Substitutions in a minibinder against ZapB

The target was the bacterial cell division protein ZapB: MSVPPEWDRLELAVRRLLDEYAACRRRAEAAERRVAELEKALREVAAGVVDPFELRQRVAELEAENAALRERIEQARAGVSRIAARLRFMEDDRR

The starting binder was: METILEIRKEQLESYNEVLDLAEEVIEIGLDLAEKYGSSEKIIEALEIAIDIAEDVGEMAEKIAENE

Here is the predicted structure of the unmutated complex.
Amino acid sequence: MSVPPEWDRLELAVRRLLDEYAACRRRAEAAERRVAELEKALREVAAGVVDPFELRQRVAELEAENAALRERIEQARAGVSRIAARLRFMEDDRR
Amino acid sequence: METILEIRKEQLESYNEVLDLAEEVIEIGLDLAEKYGSSEKIIEALEIAIDIAEDVGEMAEKIAENE
Repeated sequence: MSVPPEWDRLELAVRRLLDEYAACRRRAEAAERRVAELEKALREVAAGVVDPFELRQRVAELEAENAALRERIEQARAGVSRIAARLRFMEDDRR
Repeated sequence: METILEIRKEQLESYNEVLDLAEEVIEIGLDLAEKYGSSEKIIEALEIAIDIAEDVGEMAEKIAENE
């Protein structure tokens, strides 16, 4: 008896998730190292640097974009948490 | 500062992409459970997606703490 095609969909989705998560972790680690280097360099220079209005405006735009991205992440996390509670109910009901 | 924020933007975008994939796994798994009943394979897949989503959310939280 063959398995339904949807089982293949689940397996492929899990594989894709695991691959992308691993790549994401590696990129995050590299990003943290890069940020640490940049922060150190900025502390050594920034005491005497005049920040142009145009640069400050770009910083504000990026800060707003990052805040919006974090809000999207929190919404997704909240949704997953509701599903996790449902999963525990399903698991208990089967046993 | 601008370059750091651009790096953070790319990190957060990557985190959102992983969360989208985790939600896809969950949607497929719940659909299968509805159609064929729960199984250890489905529960394992959902637990993987939930664990990854929680880890990615934690990584995003650490970015906010460092700002």

All structures and binding outcomes here were computed rather than measured.

Trial 1. Q11->F replaced a glutamine in the binder's first helix that touched target A31 and hydrogen-bonded to target E32. The variant was predicted to bind more loosely than the starting design. Phenylalanine kept the A31 contact but could not make the hydrogen bond, and binder R8 also lost its salt bridge to E32. Leaving this carboxylate without its polar partners probably explained the decline.

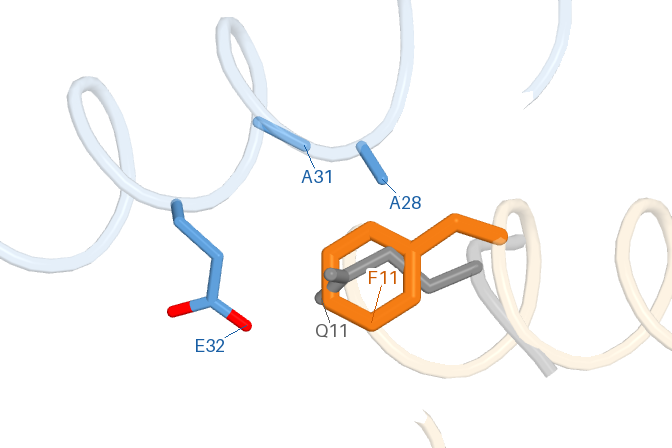
Q11->F beside target A28, A31 and E32, with the old side chain in gray, the new one in orange and target residues in blue. Each close-up shows one of several predicted models, with close polar atoms joined by dashes; a bond that most other predictions lack is treated as absent in the text.

Trial 2. L5->E changed a first-helix leucine that lay against target V59, L62 and E63 and made a backbone hydrogen bond to target N66. Predicted affinity stayed about the same, so the starting design remained the current lead. Glutamate preserved the hydrogen bond and the V59 and L62 contacts, perhaps enough to accommodate its charge near E63.

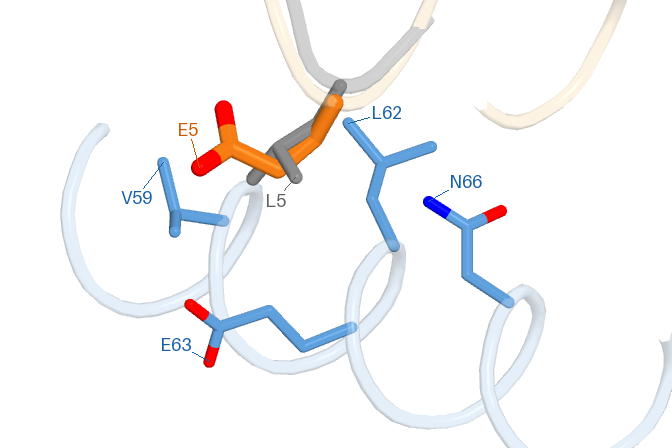
L5->E with target V59, L62, E63 and N66.

Trial 3. Y36->W enlarged an aromatic residue at the end of the first helix, where it touched target P4. Modelling suggested unchanged binding. Tryptophan met the same proline, and its larger ring found no additional partner.

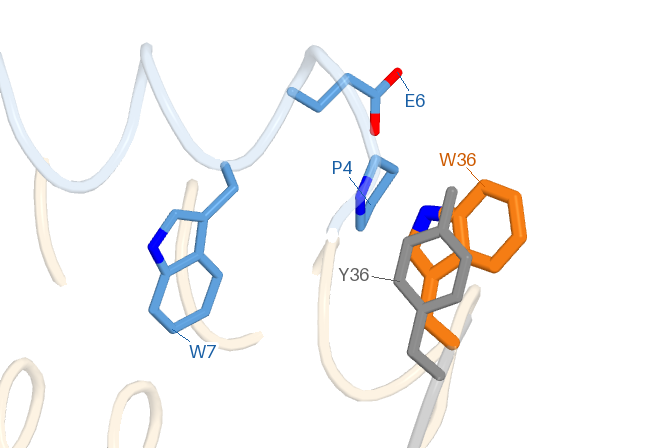
Y36->W with target P4, E6 and W7.

Trial 4. E6->D shortened a first-helix glutamate that formed a salt bridge with target R58 and touched target L62. The variant was predicted to bind about as tightly as the current lead. Aspartate kept the salt bridge but no longer reached L62, suggesting that this contact mattered little.

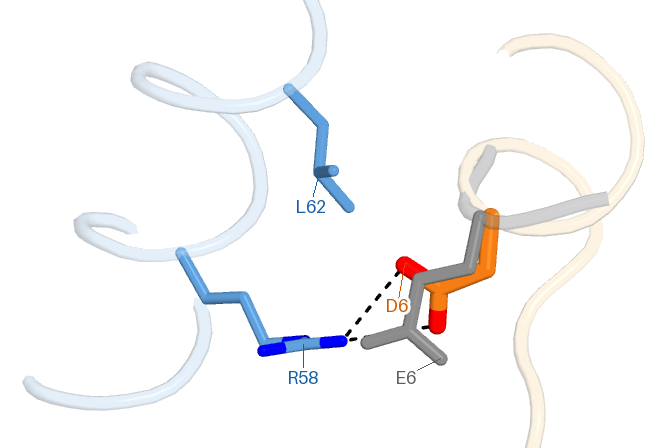
E6->D with target R58 and L62.

Trial 5. S14->D + N16->E added two acids to the first helix. The serine had hydrogen-bonded to target R27, while the asparagine had bonded to the backbone of target L69 and touched R72 and I73. Computed affinity appeared unchanged. Binder D14 formed a salt bridge with R27, and binder E16 with R72. These pairs displaced existing interactions, which may explain the lack of a net gain.

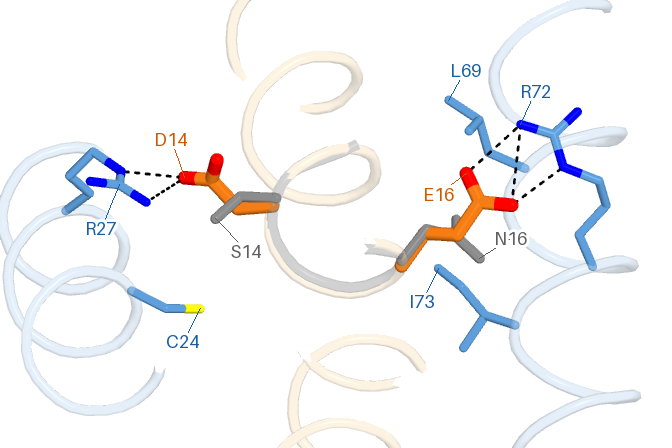
S14->D + N16->E with target C24, R27, L69, R72 and I73.

Trial 6. S14->D + I28->E altered the same R27-bonded serine and a first-helix isoleucine resting against target R9 and L10. The calculations again suggested little change in binding. The aspartate paired with R27, whereas the glutamate only grazed R9 and L10. Either the isoleucine contributed little or the new salt bridge offset its loss.

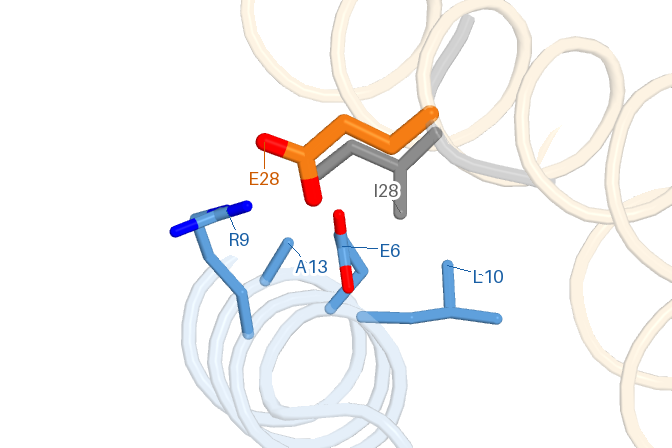
I28->E with target E6, R9, L10 and A13.

Trial 7. L21->F replaced a first-helix leucine in contact with target R16, L17 and E20. The modelled complex was about as tight as before. Phenylalanine touched the same three residues, so this site apparently accepted either nonpolar shape.

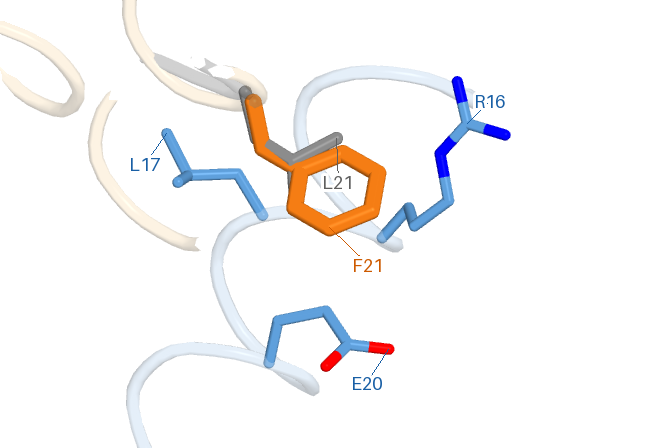
L21->F with target R16, L17 and E20.

Trial 8. E47->R reversed the charge of a second-helix residue that sat close to target E91. Predicted affinity rose, and this variant became the current lead. Arginine formed a salt bridge with E91, and binder I50 gained contact with target I83, although binder G57 lost a backbone hydrogen bond to target R77. Turning a repulsion into an attraction was the likely source of the improvement.

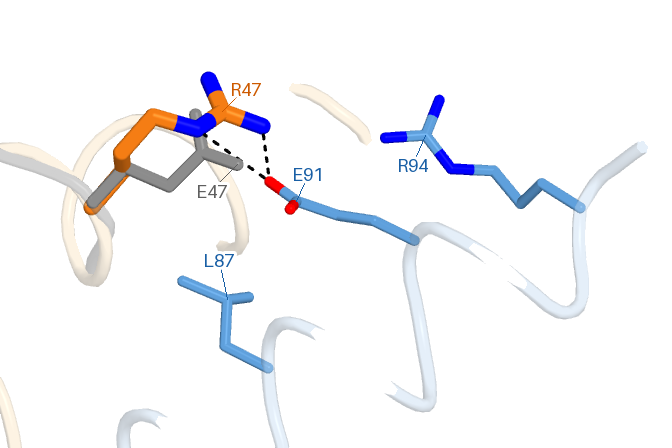
E47->R with target L87, E91 and R94.

Trial 9. I50->M + D55->S changed two second-helix residues. The isoleucine had touched target V80, I83, A84 and L87, and the aspartate had hydrogen-bonded to target Y21 and paired with target R25. Modelling suggested binding similar to that of the current lead. Methionine kept all its neighbours except I83, and serine kept the Y21 bond without the salt bridge. The surviving contacts seemed sufficient.

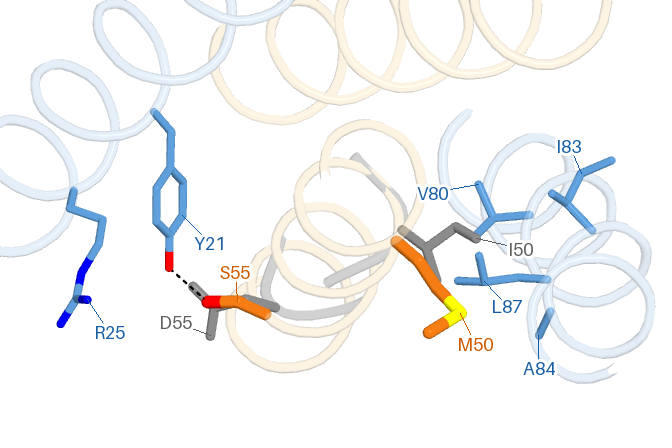
I50->M + D55->S with target Y21, R25, V80, I83, A84 and L87.

Trial 10. K41->R exchanged basic residues early in the second helix, beside target W7. The variant was expected to bind with unchanged tightness. Arginine also lay against the tryptophan, consistent with two long, positive side chains serving the same purpose.

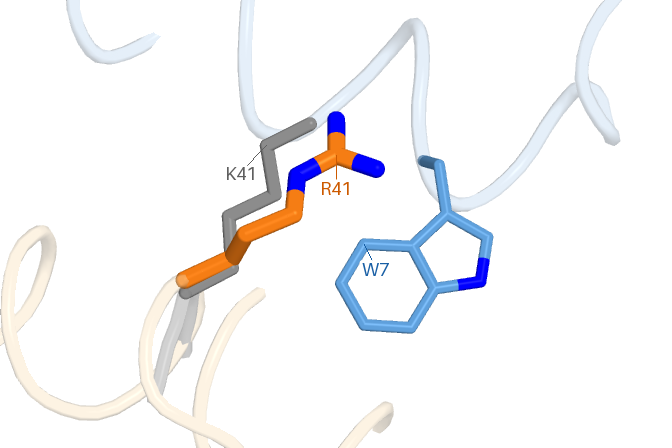
K41->R with target W7.

Trial 11. I4->D + L12->Q made two first-helix positions polar. The isoleucine had touched target V35 and L38, and the leucine target N66, L69 and R70. Predicted affinity fell far below that of the current lead. Aspartate scarcely reached V35, glutamine retained only L69, and binder R8 and Q11 both lost their bonds to target E32. Reduced hydrophobic packing probably unsettled this region, but the loss could not be assigned to either substitution alone.

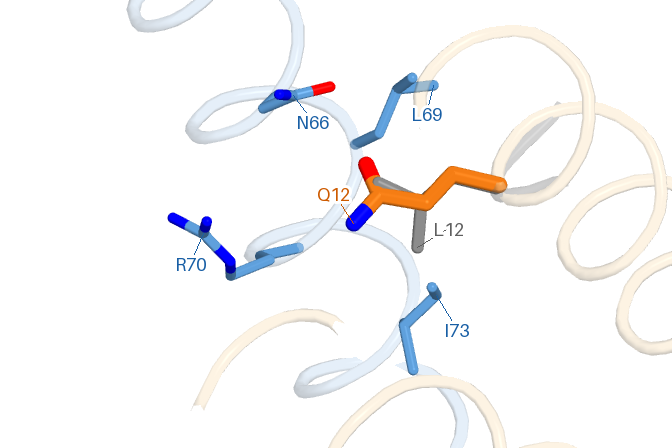
L12->Q with target N66, L69, R70 and I73.

Trial 12. E2->F + I4->Y placed aromatic rings near the binder's N-terminus. The loop glutamate had formed a salt bridge with target R58, and the isoleucine had touched target V35 and L38. The calculations suggested essentially unchanged binding. Phenylalanine met target L55 instead of R58, and tyrosine kept V35. Unlike the aspartate in trial 11, tyrosine still offered a broad nonpolar surface, which may have helped.

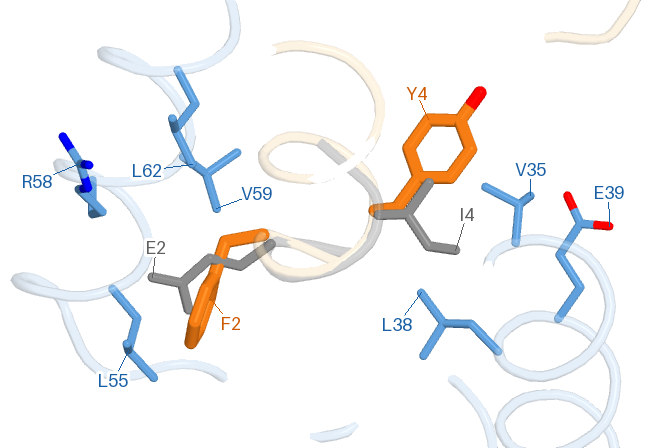
E2->F + I4->Y with target V35, L38, E39, L55, R58, V59 and L62.

Trial 13. A64->V enlarged a residue late in the second helix that made only glancing contact with target R70. The variant was predicted to bind no more tightly or loosely. Valine made fuller contact with R70, and binder E24 paired with target R16, but these additions apparently counted for little.

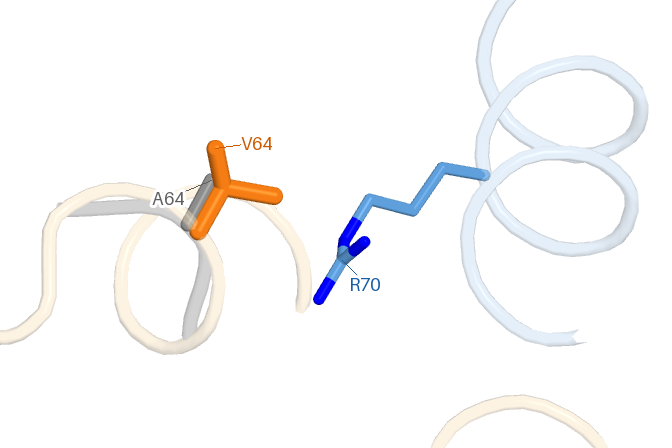
A64->V with target R70.

Trial 14. Y36->H returned to the binder tyrosine beside target P4. Computed affinity matched that of the current lead fairly closely. Histidine left the proline, hydrogen-bonded to target E6 and touched target W7. Together with trial 3, this suggested a position tolerant of different rings.

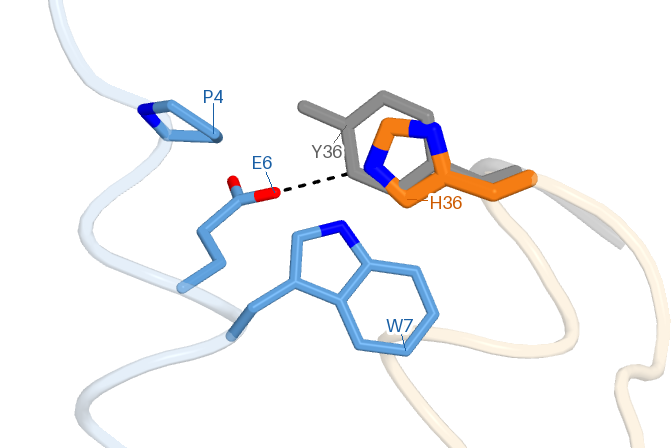
Y36->H with target P4, E6 and W7.

Trial 15. L5->E + G57->L changed the leucine beside target V59, L62 and E63 and a second-helix glycine that hardly reached target I73 and R77. Modelling indicated better binding, and the variant became the current lead, carrying E47->R with it. Binder E5 made the same contacts as in trial 2, while binder L57 settled against target R77 and V80. Leucine supplies nonpolar surface and favors a helix more than glycine does. Since L5->E alone had been neutral in the starting design, G57->L was the likelier contributor, though it was not tested separately.

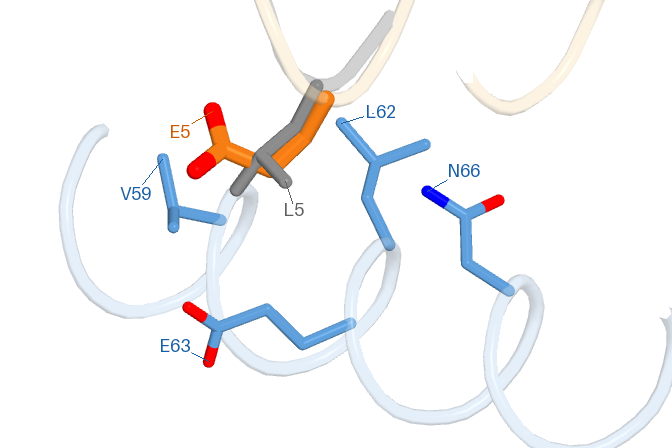
L5->E with target V59, L62, E63 and N66.

Trial 16. E5->M replaced the new binder glutamate, which touched target V59 and L62, lay near target E63 and made a backbone bond to target N66. The variant was predicted to bind more loosely, and E5 was retained. Methionine met all four residues and removed the like-charge pairing. Elsewhere, binder E2 switched its salt bridge from target R34 to R58, and binder Y15 lost target I73. The contacts did not clearly explain the decline, particularly as leucine and glutamate had performed alike.

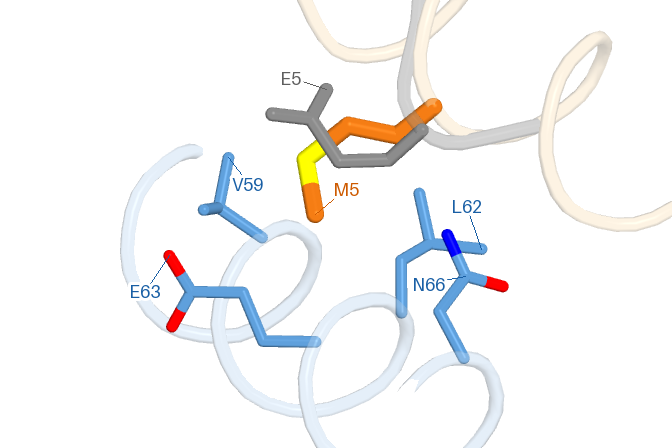
E5->M with target V59, L62, E63 and N66.

Trial 17. L12->W enlarged the first-helix leucine that lay against target N66, L69 and R70. Predicted affinity was far lower than that of the current lead. Tryptophan touched L69 and I73 but lost N66 and R70, while binder E5 lost its V59 contact and its backbone bond to N66. The bulky ring probably fitted poorly and displaced the start of the helix. The glutamine in trial 11 had also lost N66 and R70, consistent with a site suited to leucine's size and hydrophobicity.

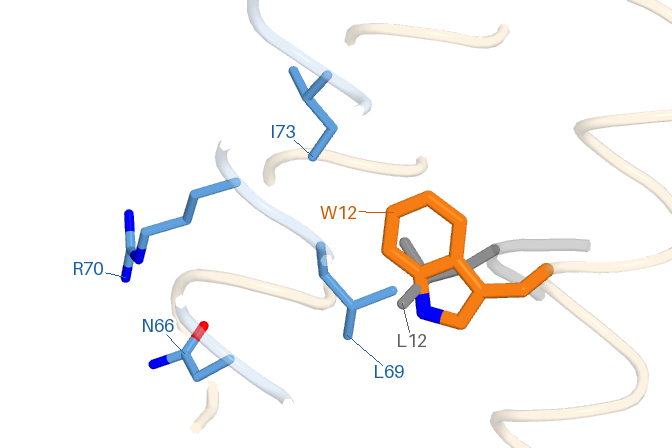
L12->W with target N66, L69, R70 and I73.

Trial 18. E13->Q + A45->V changed a first-helix glutamate touching target L69 and a second-helix alanine touching target L10. The calculations suggested no appreciable change in binding. Both replacements kept their partners, so the charge at position 13 seemed dispensable and the extra bulk at 45 tolerable.

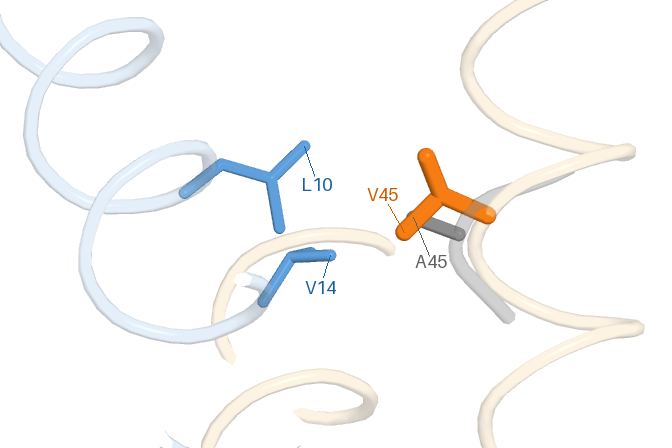
A45->V with target L10 and V14.

Trial 19. I52->Y replaced a second-helix isoleucine resting against target L17 and Y21. The variant was predicted to bind about as tightly as the current lead. Tyrosine kept both contacts and reached target L18, while binder Y15 lost target A28, so the gain and loss may have balanced.

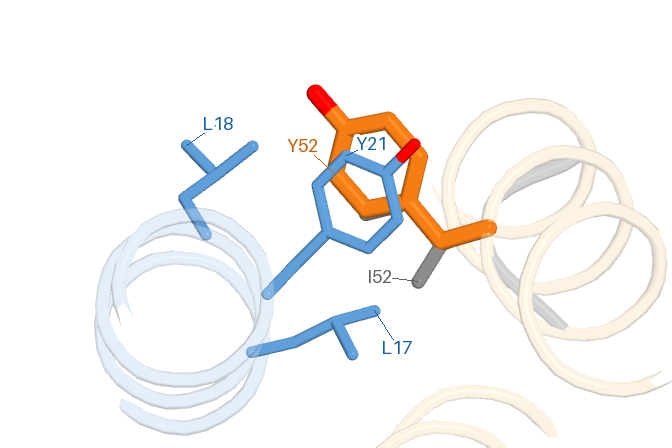
I52->Y with target L17, L18 and Y21.

The best design overall came from trial 15 and contained L5->E + E47->R + G57->L. It was predicted to bind far better than the starting design, with a confidently modelled interface.

Its sequence was: METIEEIRKEQLESYNEVLDLAEEVIEIGLDLAEKYGSSEKIIEALRIAIDIAEDVLEMAEKIAENE

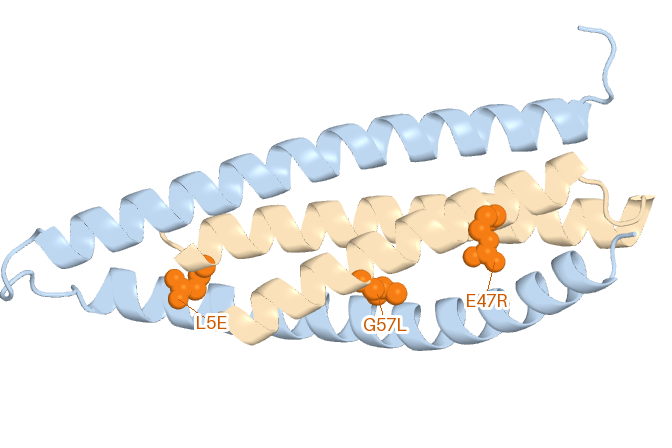
The final complex, with the target in pale blue, the binder in pale orange and the side chains that differ from the start as orange spheres.

The predictions favored a long hydrophobic interface supported by well-placed polar partners. On the binder's first helix, they favored leucine at 12 against target N66, L69 and R70, a hydrogen-bonding glutamine at 11 facing target E32, and probably a largely nonpolar residue at 4 against target V35. On the second helix, they favored a positive residue at 47 opposite target E91 and, less certainly, leucine at 57 against target R77 and V80. Binder positions 21, 45, 50 and 52 accepted other largely nonpolar side chains, and 36 accepted several rings, without predicted gain.

The models argued against phenylalanine at binder position 11, tryptophan at 12, methionine in place of glutamate at 5, an acid at 47, and making 4 and 12 polar together. Extra bulk or a new salt bridge did not reliably improve predicted binding. The gains came in variants that relieved a charge clash or filled a nearly empty position while preserving the main contacts.